Q: The target is a universal stress protein from Pseudomonadota.

Target sequence: MKVLFASDGSDCSDRAARYLAGTLRRNTVDLRVTLLYVDAPMIGGAASALGERRVAEILRENSEAALGPSRRRLKRARIRFDERHAVGNPAQYISRLADKERFDLIVMGSHGRTLLGGIVLGSVTQRVLAQCTVPVLIVR

Starting minibinder: MPLLTPEEAGGYFLAMMVRPKKTGRREPLVAPFTPDEGVERRFRRRMEDFEGVSETFRRKADEFFRALRRLR

Backbone model:
């Protein structure tokens, strides 16, 4: 089973990584994971003001913050995975990647309201769900 | 050992975009992860009202329902 795991370093993403490393791993034959972070583009002239070297450092730091904890969990669980880092619109990138590379499942952490207020998906998760037909597992 | 804690059962949602077999717009199909066999049976019947429910979605929903039954 091919799983696209979108991680952003949040507590919800860490709970999602625990699910992958535990329950999903135990219940899935031939699990393959792509661990993904989609970074936001830099505002206006900020990239020019900082220079290429500093921009690259910032992107690397952001990537490590978002992916590092999840990488460690997947390695400890002996899950076969590859890592990807992109800059752009998260919902667009996740949706296009899941369709293009024929992922079976998207896993993501997402904030939402309690069941008493109904189920409200985060804006990225809602847009991913609207843009592709791949099942989405949301971990709050 | 339970596959899910009660807290985890409340925090996990499985959804996909589907189309009603009858006339209607595409809508998100959301699996109701609760340890209630009646809710589970009604959801399994409801899935038959839609086109494009993936095998992966059906298998993962079934795994979660089995895990939830163990929490009881």
């Amino acid at each position: 089973m091919k799983v696209l795991f979108a991680s952003d370093g949040s507590d919800c993403s860490d709970r999602a990584a625990r699910y992958l490393a535990g329950t999903l791993r135990r219940n899935t034959v031939d699990l393959r994971v792509t661990l993904l972070y989609v970074d936001a583009p830099m505002i206006g002239g900020a990239a020019s003001a900082l220079g290429e070297r500093r921009v690259a450092e910032i992107l690397r730091e952001n990537s490590e913050a978002a992916l590092g904890p999840s990488r460690r969990r997947l390695k400890r669980a002996r899950i076969r995975f590859d890592e990807r880092h992109a800059v752009g619109n998260p919902a667009q990138y996740i949706s296009r990647l899941a369709d293009k590379e024929r992922f079976d499942l998207i896993v993501m952490g997402s904030h939402g309201r309690t069941l008493l207020g109904g189920i409200v998906l985060g804006s990225v998760t809602q847009r991913v769900l609207a843009q592709c037909t791949v099942p989405v597992l949301i971990v709050r | 050992m339970p596959l899910l804690t009660p807290e985890e059962a409340g925090g996990y949602f499985l959804a996909m975009m589907v189309r009603p077999k009858k006339t209607g717009r595409r809508e998100p199909l959301v699996a109701p992860f609760t340890p209630d066999e009646g809710v589970e049976r009604r959801f399994r019947r409801r899935m038959e009202d839609f086109e494009g429910v993936s095998e992966t979605f059906r298998r993962k929903a079934d795994e979660f329902f089995r895990a939830l039954r163990r929490l009881r």

A: All structures and binding changes here are a computational model's predictions, not experimental observations.

Q: The first round is S54A, at a binder loop serine that only grazes the target's P135. Is it harmful or helpful?

A: Very harmful, the prediction says. The model can no longer place the binder with confidence. Serine's hydroxyl may help shape the loop, but so faint a contact doesn't explain the loss.

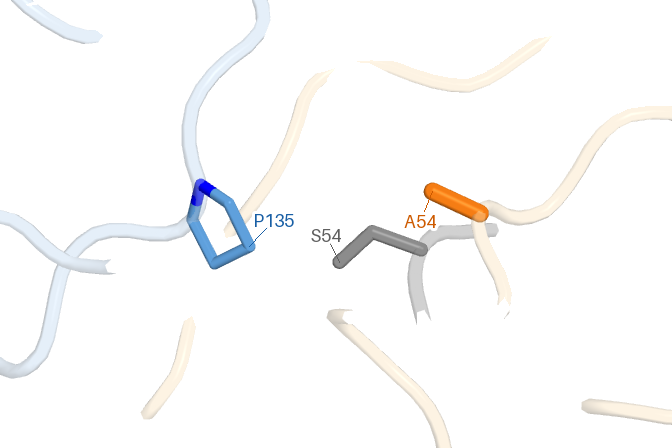
S54A near target P135, with the old side chain in gray, the new one in orange and target residues in blue. Dashes in these pictures mark polar contacts in a single prediction; some don't hold up in repeat predictions, and the text doesn't count them.

Q: F13, on the binder's first strand, lies against target I119, I138 and R140 and shares a backbone hydrogen bond with I138. Would F13E bind better or worse?

A: Better, as modelled. E13 keeps the backbone bond, forms a salt bridge with R140, contacts T114, L115 and I138, and hydrogen-bonds to L115's backbone. Binder V30 also meets target L115. The acid probably suits this spot because it complements arginine's positive charge. F13E joins the parent sequence.

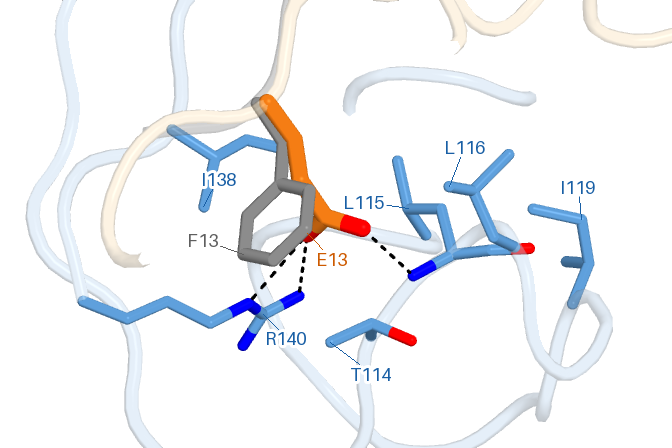
F13E with target T114, L115, I138 and R140.

Q: Binder M16, farther along the strand, rests on target P135. If M16W were adopted, would it be worth keeping?

A: No, predicted binding falls sharply, and no reliable arrangement of the complex emerges. Tryptophan's rigid double ring may be too bulky for a place that accommodates a flexible chain.

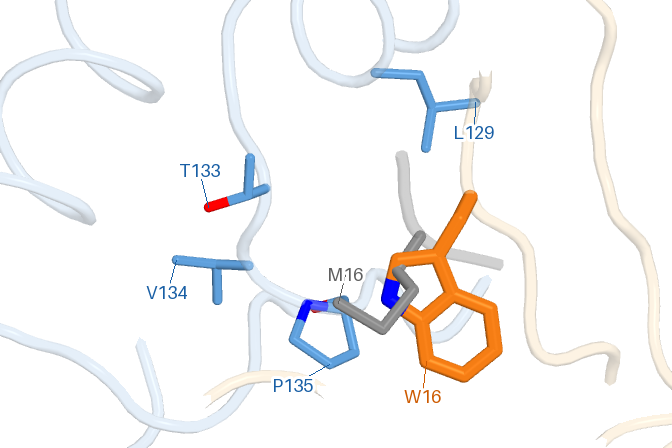
M16W with target L129, T133, V134 and P135.

Q: Binder E13 now pairs with target R140 and reaches T114, L115 and I138. Does E13A show enhanced affinity over the parent sequence?

A: No, computed affinity is diminished. Alanine keeps the backbone bond to I138 and touches I119 and I138, while binder G10 gains a backbone hydrogen bond to R140. The salt bridge and the bond to L115 are gone, which suggests the acidic group is useful.

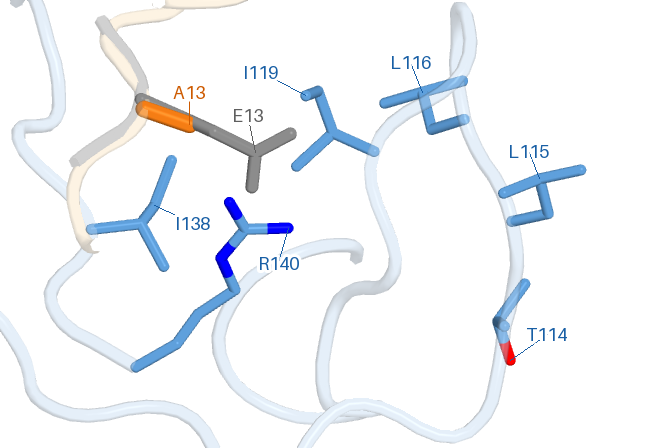
E13A with target L115, I119, I138 and R140.

Q: K60, in the binder's third helix, leans on the target's M1 and L24. Any binding benefit from K60A?

A: None, it's a major predicted liability. A60 makes no lasting target contact, and binder E13 loses its packing against target I138. Lysine's long hydrocarbon stem probably supplies a nonpolar contact that alanine is too short to make.

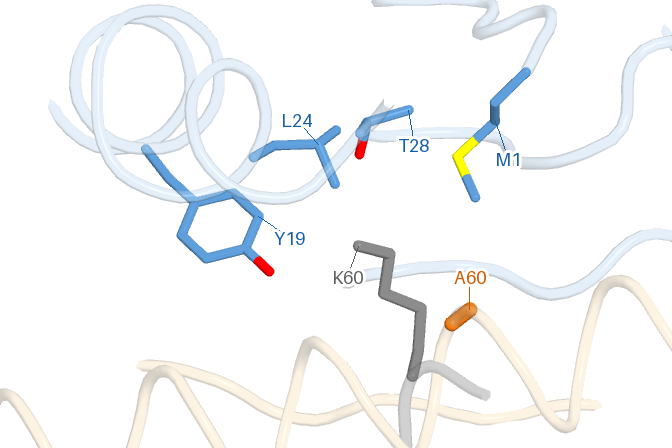
K60A with target M1, Y19, L24 and T28.

Q: The binder's strand residue L14 sits against target L137. How's binding affected by L14Y?

A: Very negatively, in the model, which finds no convincing way to dock the variant. Two leucines make a natural hydrophobic pair, and a larger ring with a polar tip may not fit the same space.

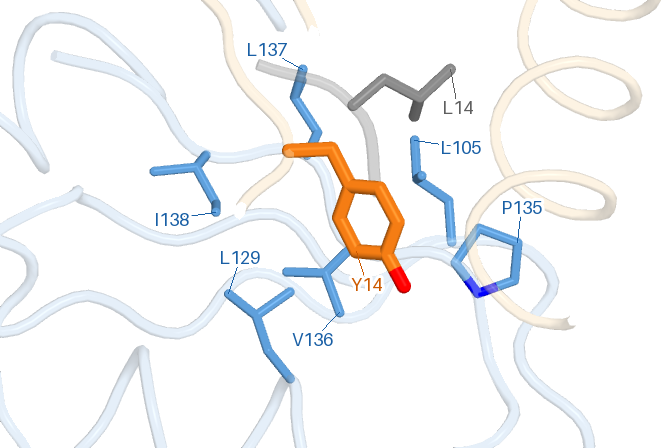
L14Y with target L105, P135, V136 and L137.

Q: F57, in the binder's third helix, covers target P135. Is F57T harmful or helpful?

A: Strongly harmful, going by the prediction. The binder's position becomes uncertain. Aromatic rings stack well against proline, and small, polar threonine probably cannot replace that broad face.

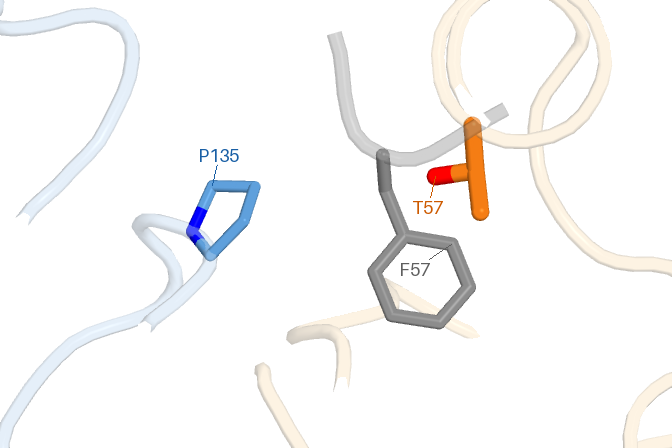
F57T laid onto the earlier design's pose, with target P135.

Q: Binder P32 is in a loop and just brushes target L116. Would P32V bind better or worse than the parent sequence?

A: Far worse, by the model's estimate, with no dependable binding geometry. The slight contact offers little explanation, though proline's rigidity may be holding the loop in shape.

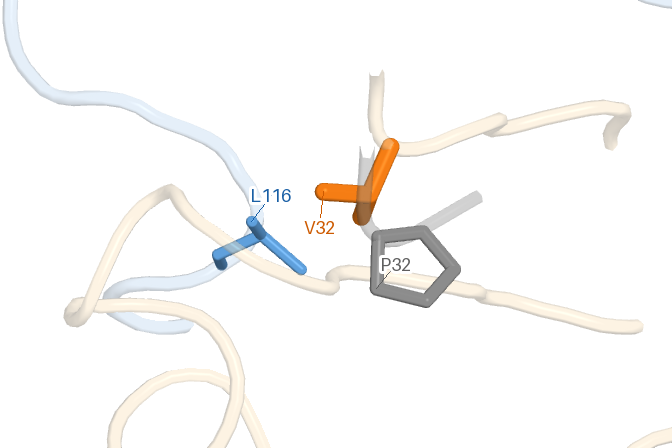
P32V laid onto the earlier design's pose, with target L116.

Q: Back to binder E13, with its salt bridge to target R140 and contacts at T114, L115 and I138. Would E13Y be worth keeping?

A: No, predicted binding declines. Tyrosine keeps the backbone bond, touches I138 and R140, and even hydrogen-bonds to R140. However, neither it nor binder V30 contacts L115. Since glutamate outranks phenylalanine, alanine and tyrosine, the negative charge, perhaps with its reach to L115, seems to matter more than size.

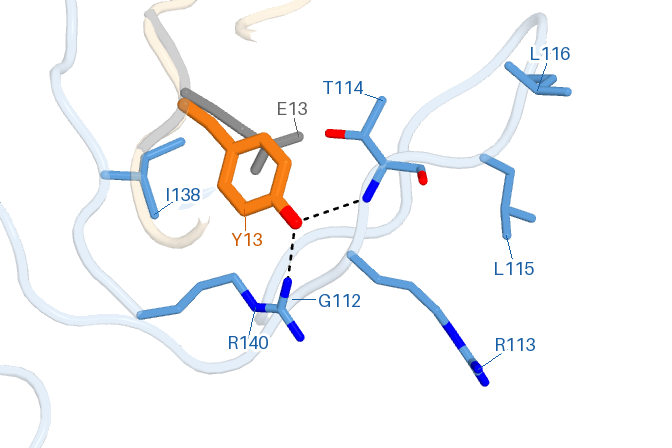
E13Y with target T114, L115, I138 and R140.

Q: G11, in the binder's first helix, makes a backbone-to-backbone hydrogen bond with target R140. Does G11K show enhanced affinity?

A: Yes, enhanced in the prediction. K11 keeps that bond and lays its side chain against R140. Binder M1 now meets target T23, while binder L3 loses its backbone hydrogen bond to T23. The added packing may outweigh the drawback of bringing a positive charge close to target R15. G11K joins F13E in the parent sequence.

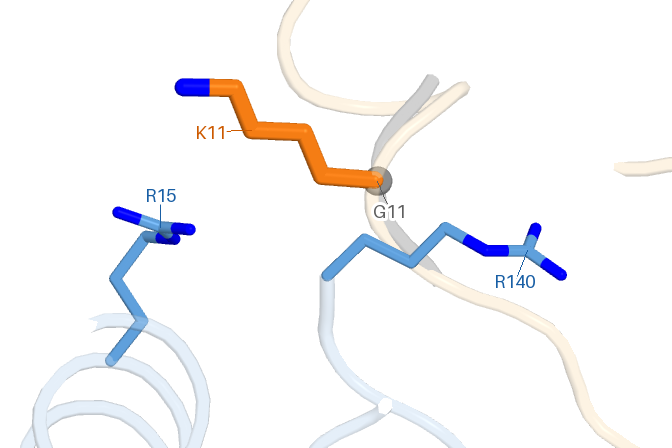
G11K with target R15 and R140.

Q: M17, on the binder's strand, lightly touches target L129, A130 and C132. Any binding benefit from M17T?

A: None, and the computed penalty is large. Threonine hydrogen-bonds to the backbones of L129 and C132, but binder K11 loses its packing against target R140. The new bonds may come at the cost of how the whole strand sits.

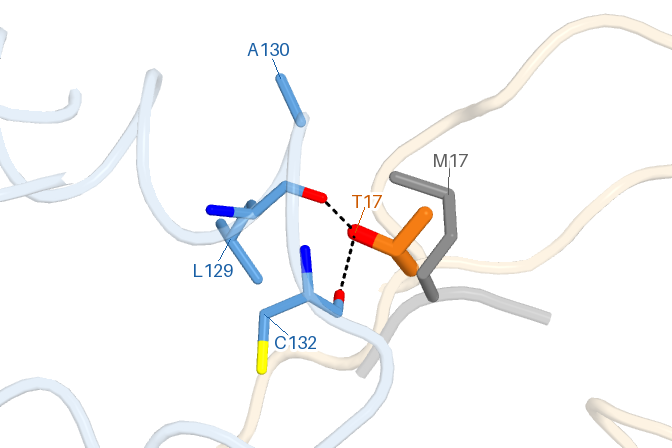
M17T with target L129, A130 and C132.

Q: The binder's strand residue Y12 nestles against target Y19 and V139. How's binding affected by Y12F?

A: Negatively, as predicted. Phenylalanine keeps both contacts and adds L137, but binder M1 loses target T23 and binder K60 loses target L24. The hydroxyl may help position the binder, although it has no evident hydrogen-bond partner on the target.

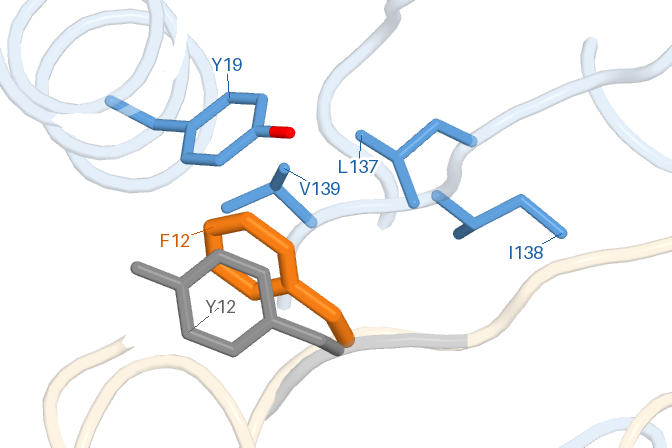
Y12F with target Y19, L137, I138 and V139.

Q: Returning to binder F57 and its contact with target P135, is F57L harmful or helpful?

A: Severely harmful, the model suggests, and it cannot settle on a bound position. With leucine faring poorly as well as threonine, hydrophobicity alone seems insufficient. The ring's size or flat shape probably matters.

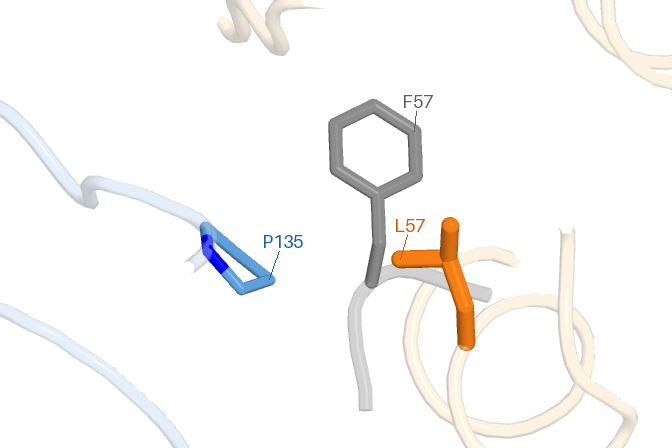
F57L laid onto the earlier design's pose, with target P135.

Q: Binder S54 still only skims target P135. Would S54E bind better or worse than the parent sequence?

A: Much worse, according to the model. Glutamate finds no consistent partner on the target. Both a smaller and a larger replacement lose heavily, which hints at a structural role for serine that the interface contacts don't reveal.

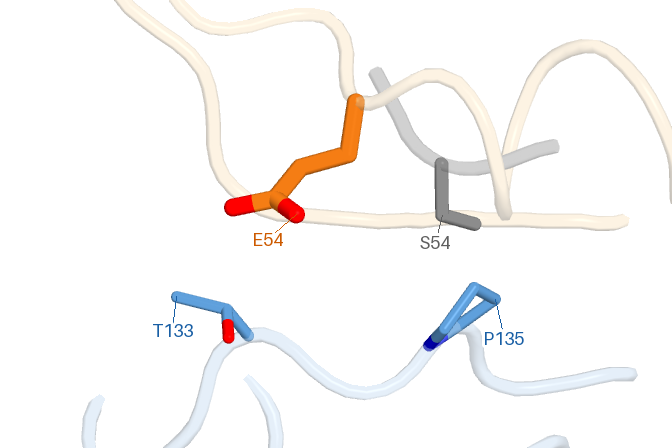
S54E with target T133 and P135.

Q: Consider binder M16 again, resting on target P135. Would M16Q be worth adopting?

A: Not especially, as predicted binding hardly changes. Glutamine keeps the P135 contact and hydrogen-bonds to the backbone of target T133. Binder M17 and S54 also settle against target L129 and P135, respectively. A slim, flexible chain seems acceptable here, polar or not, whereas bulky tryptophan isn't. The parent sequence keeps methionine.

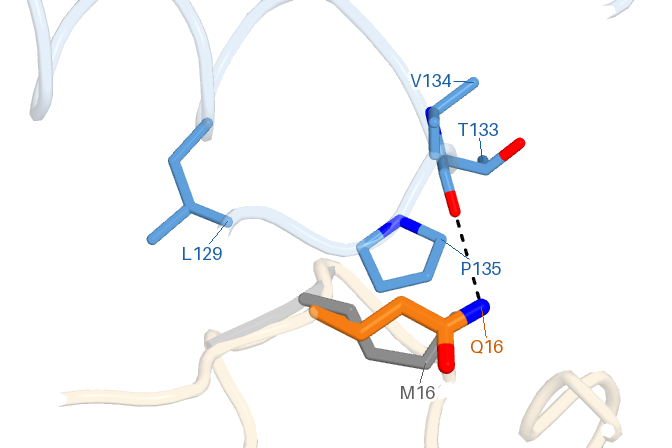
M16Q with target L129, T133, V134 and P135.

Q: E63, in the binder's third helix, has only a glancing contact with target N27. Does E63S show enhanced affinity?

A: No, modelled affinity is greatly diminished. Serine has no persistent target contact. It favors helices less than glutamate does, so the helix may suffer, but the contacts leave the size of the loss unexplained.

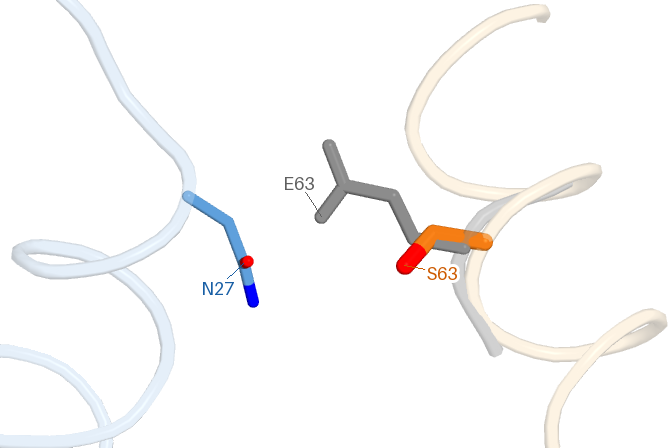
E63S with target N27.

Q: The binder's loop residue R26 sits at the fringe of target A130, C132 and T133. Any binding benefit from R26M?

A: None, it's predicted to be a serious liability, leaving the binding mode unresolved. Methionine keeps much of the length but drops the charge and hydrogen-bond donors. Those may matter, though such light contacts don't show how.

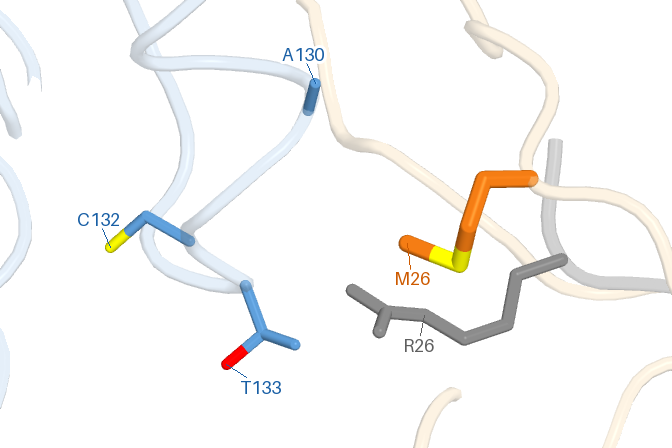
R26M with target A130, C132 and T133.

Q: Binder L14 remains against target L137. How's binding affected by L14V?

A: Very negatively, in the computed result, which gives no trustworthy placement. Valine is hydrophobic and suits strands, but may be too short to reach L137. Taken with the tyrosine result, this suggests a close fit to leucine's size and shape.

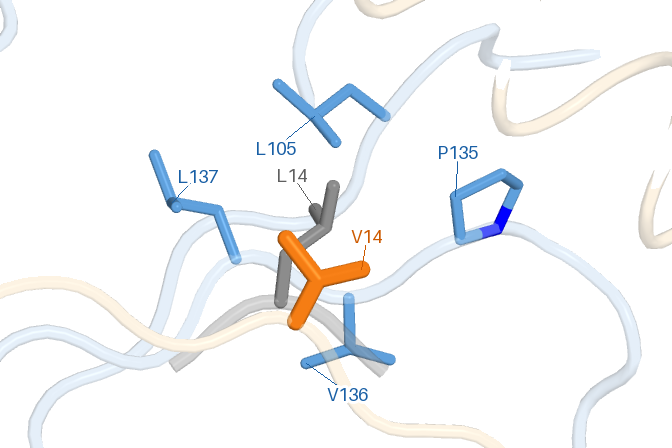
L14V with target L105, P135, V136 and L137.

Q: Which design is best overall?

A: The one carrying F13E and G11K. It is predicted to bind far better than the starting design, and the model is confident in its interface.

Final sequence: MPLLTPEEAGKYELAMMVRPKKTGRREPLVAPFTPDEGVERRFRRRMEDFEGVSETFRRKADEFFRALRRLR

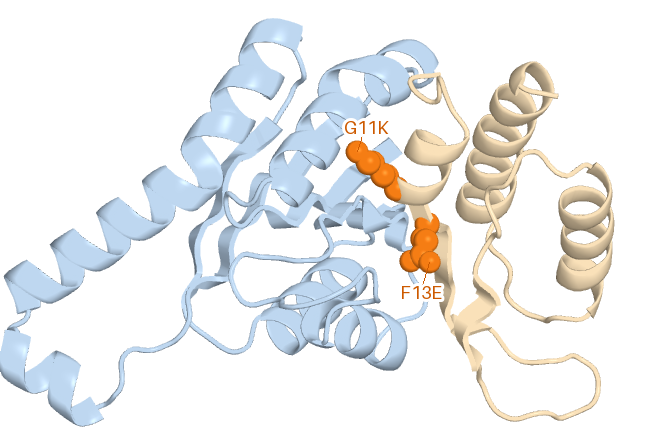
The whole final complex, with the target pale blue, the binder pale orange and the side chains that differ from the start as orange spheres.

Q: What does this target want from a binder?

A: The predictions favor a strand running alongside the target's own, with binder K11, E13 and A15 making backbone hydrogen bonds to target R140, I138 and V136. Around R140, they favor glutamate at binder position 13 and lysine over glycine at 11. The salt bridge persists in the final model while the L115 contacts do not, so the charge pairing looks like the steadier feature.

The neighboring surface is largely hydrophobic and appears selective about shape. On the binder's strand, the model prefers tyrosine at 12 against target Y19 and V139, leucine at 14 against L137, and a flexible methionine or glutamine at 16 against P135. From the third helix, it favors the F57 ring on target P135 and the long K60 side chain on target M1 and L24. Binder F64 also contacts target Y19 and L137, though no round tests it.

The predictions argue against bulk at binder position 16, resizing 14, and shrinking 57 or 60. They also favor keeping binder M17, R26, P32, S54 and E63, where a light contact with the target does not make a residue safe to replace.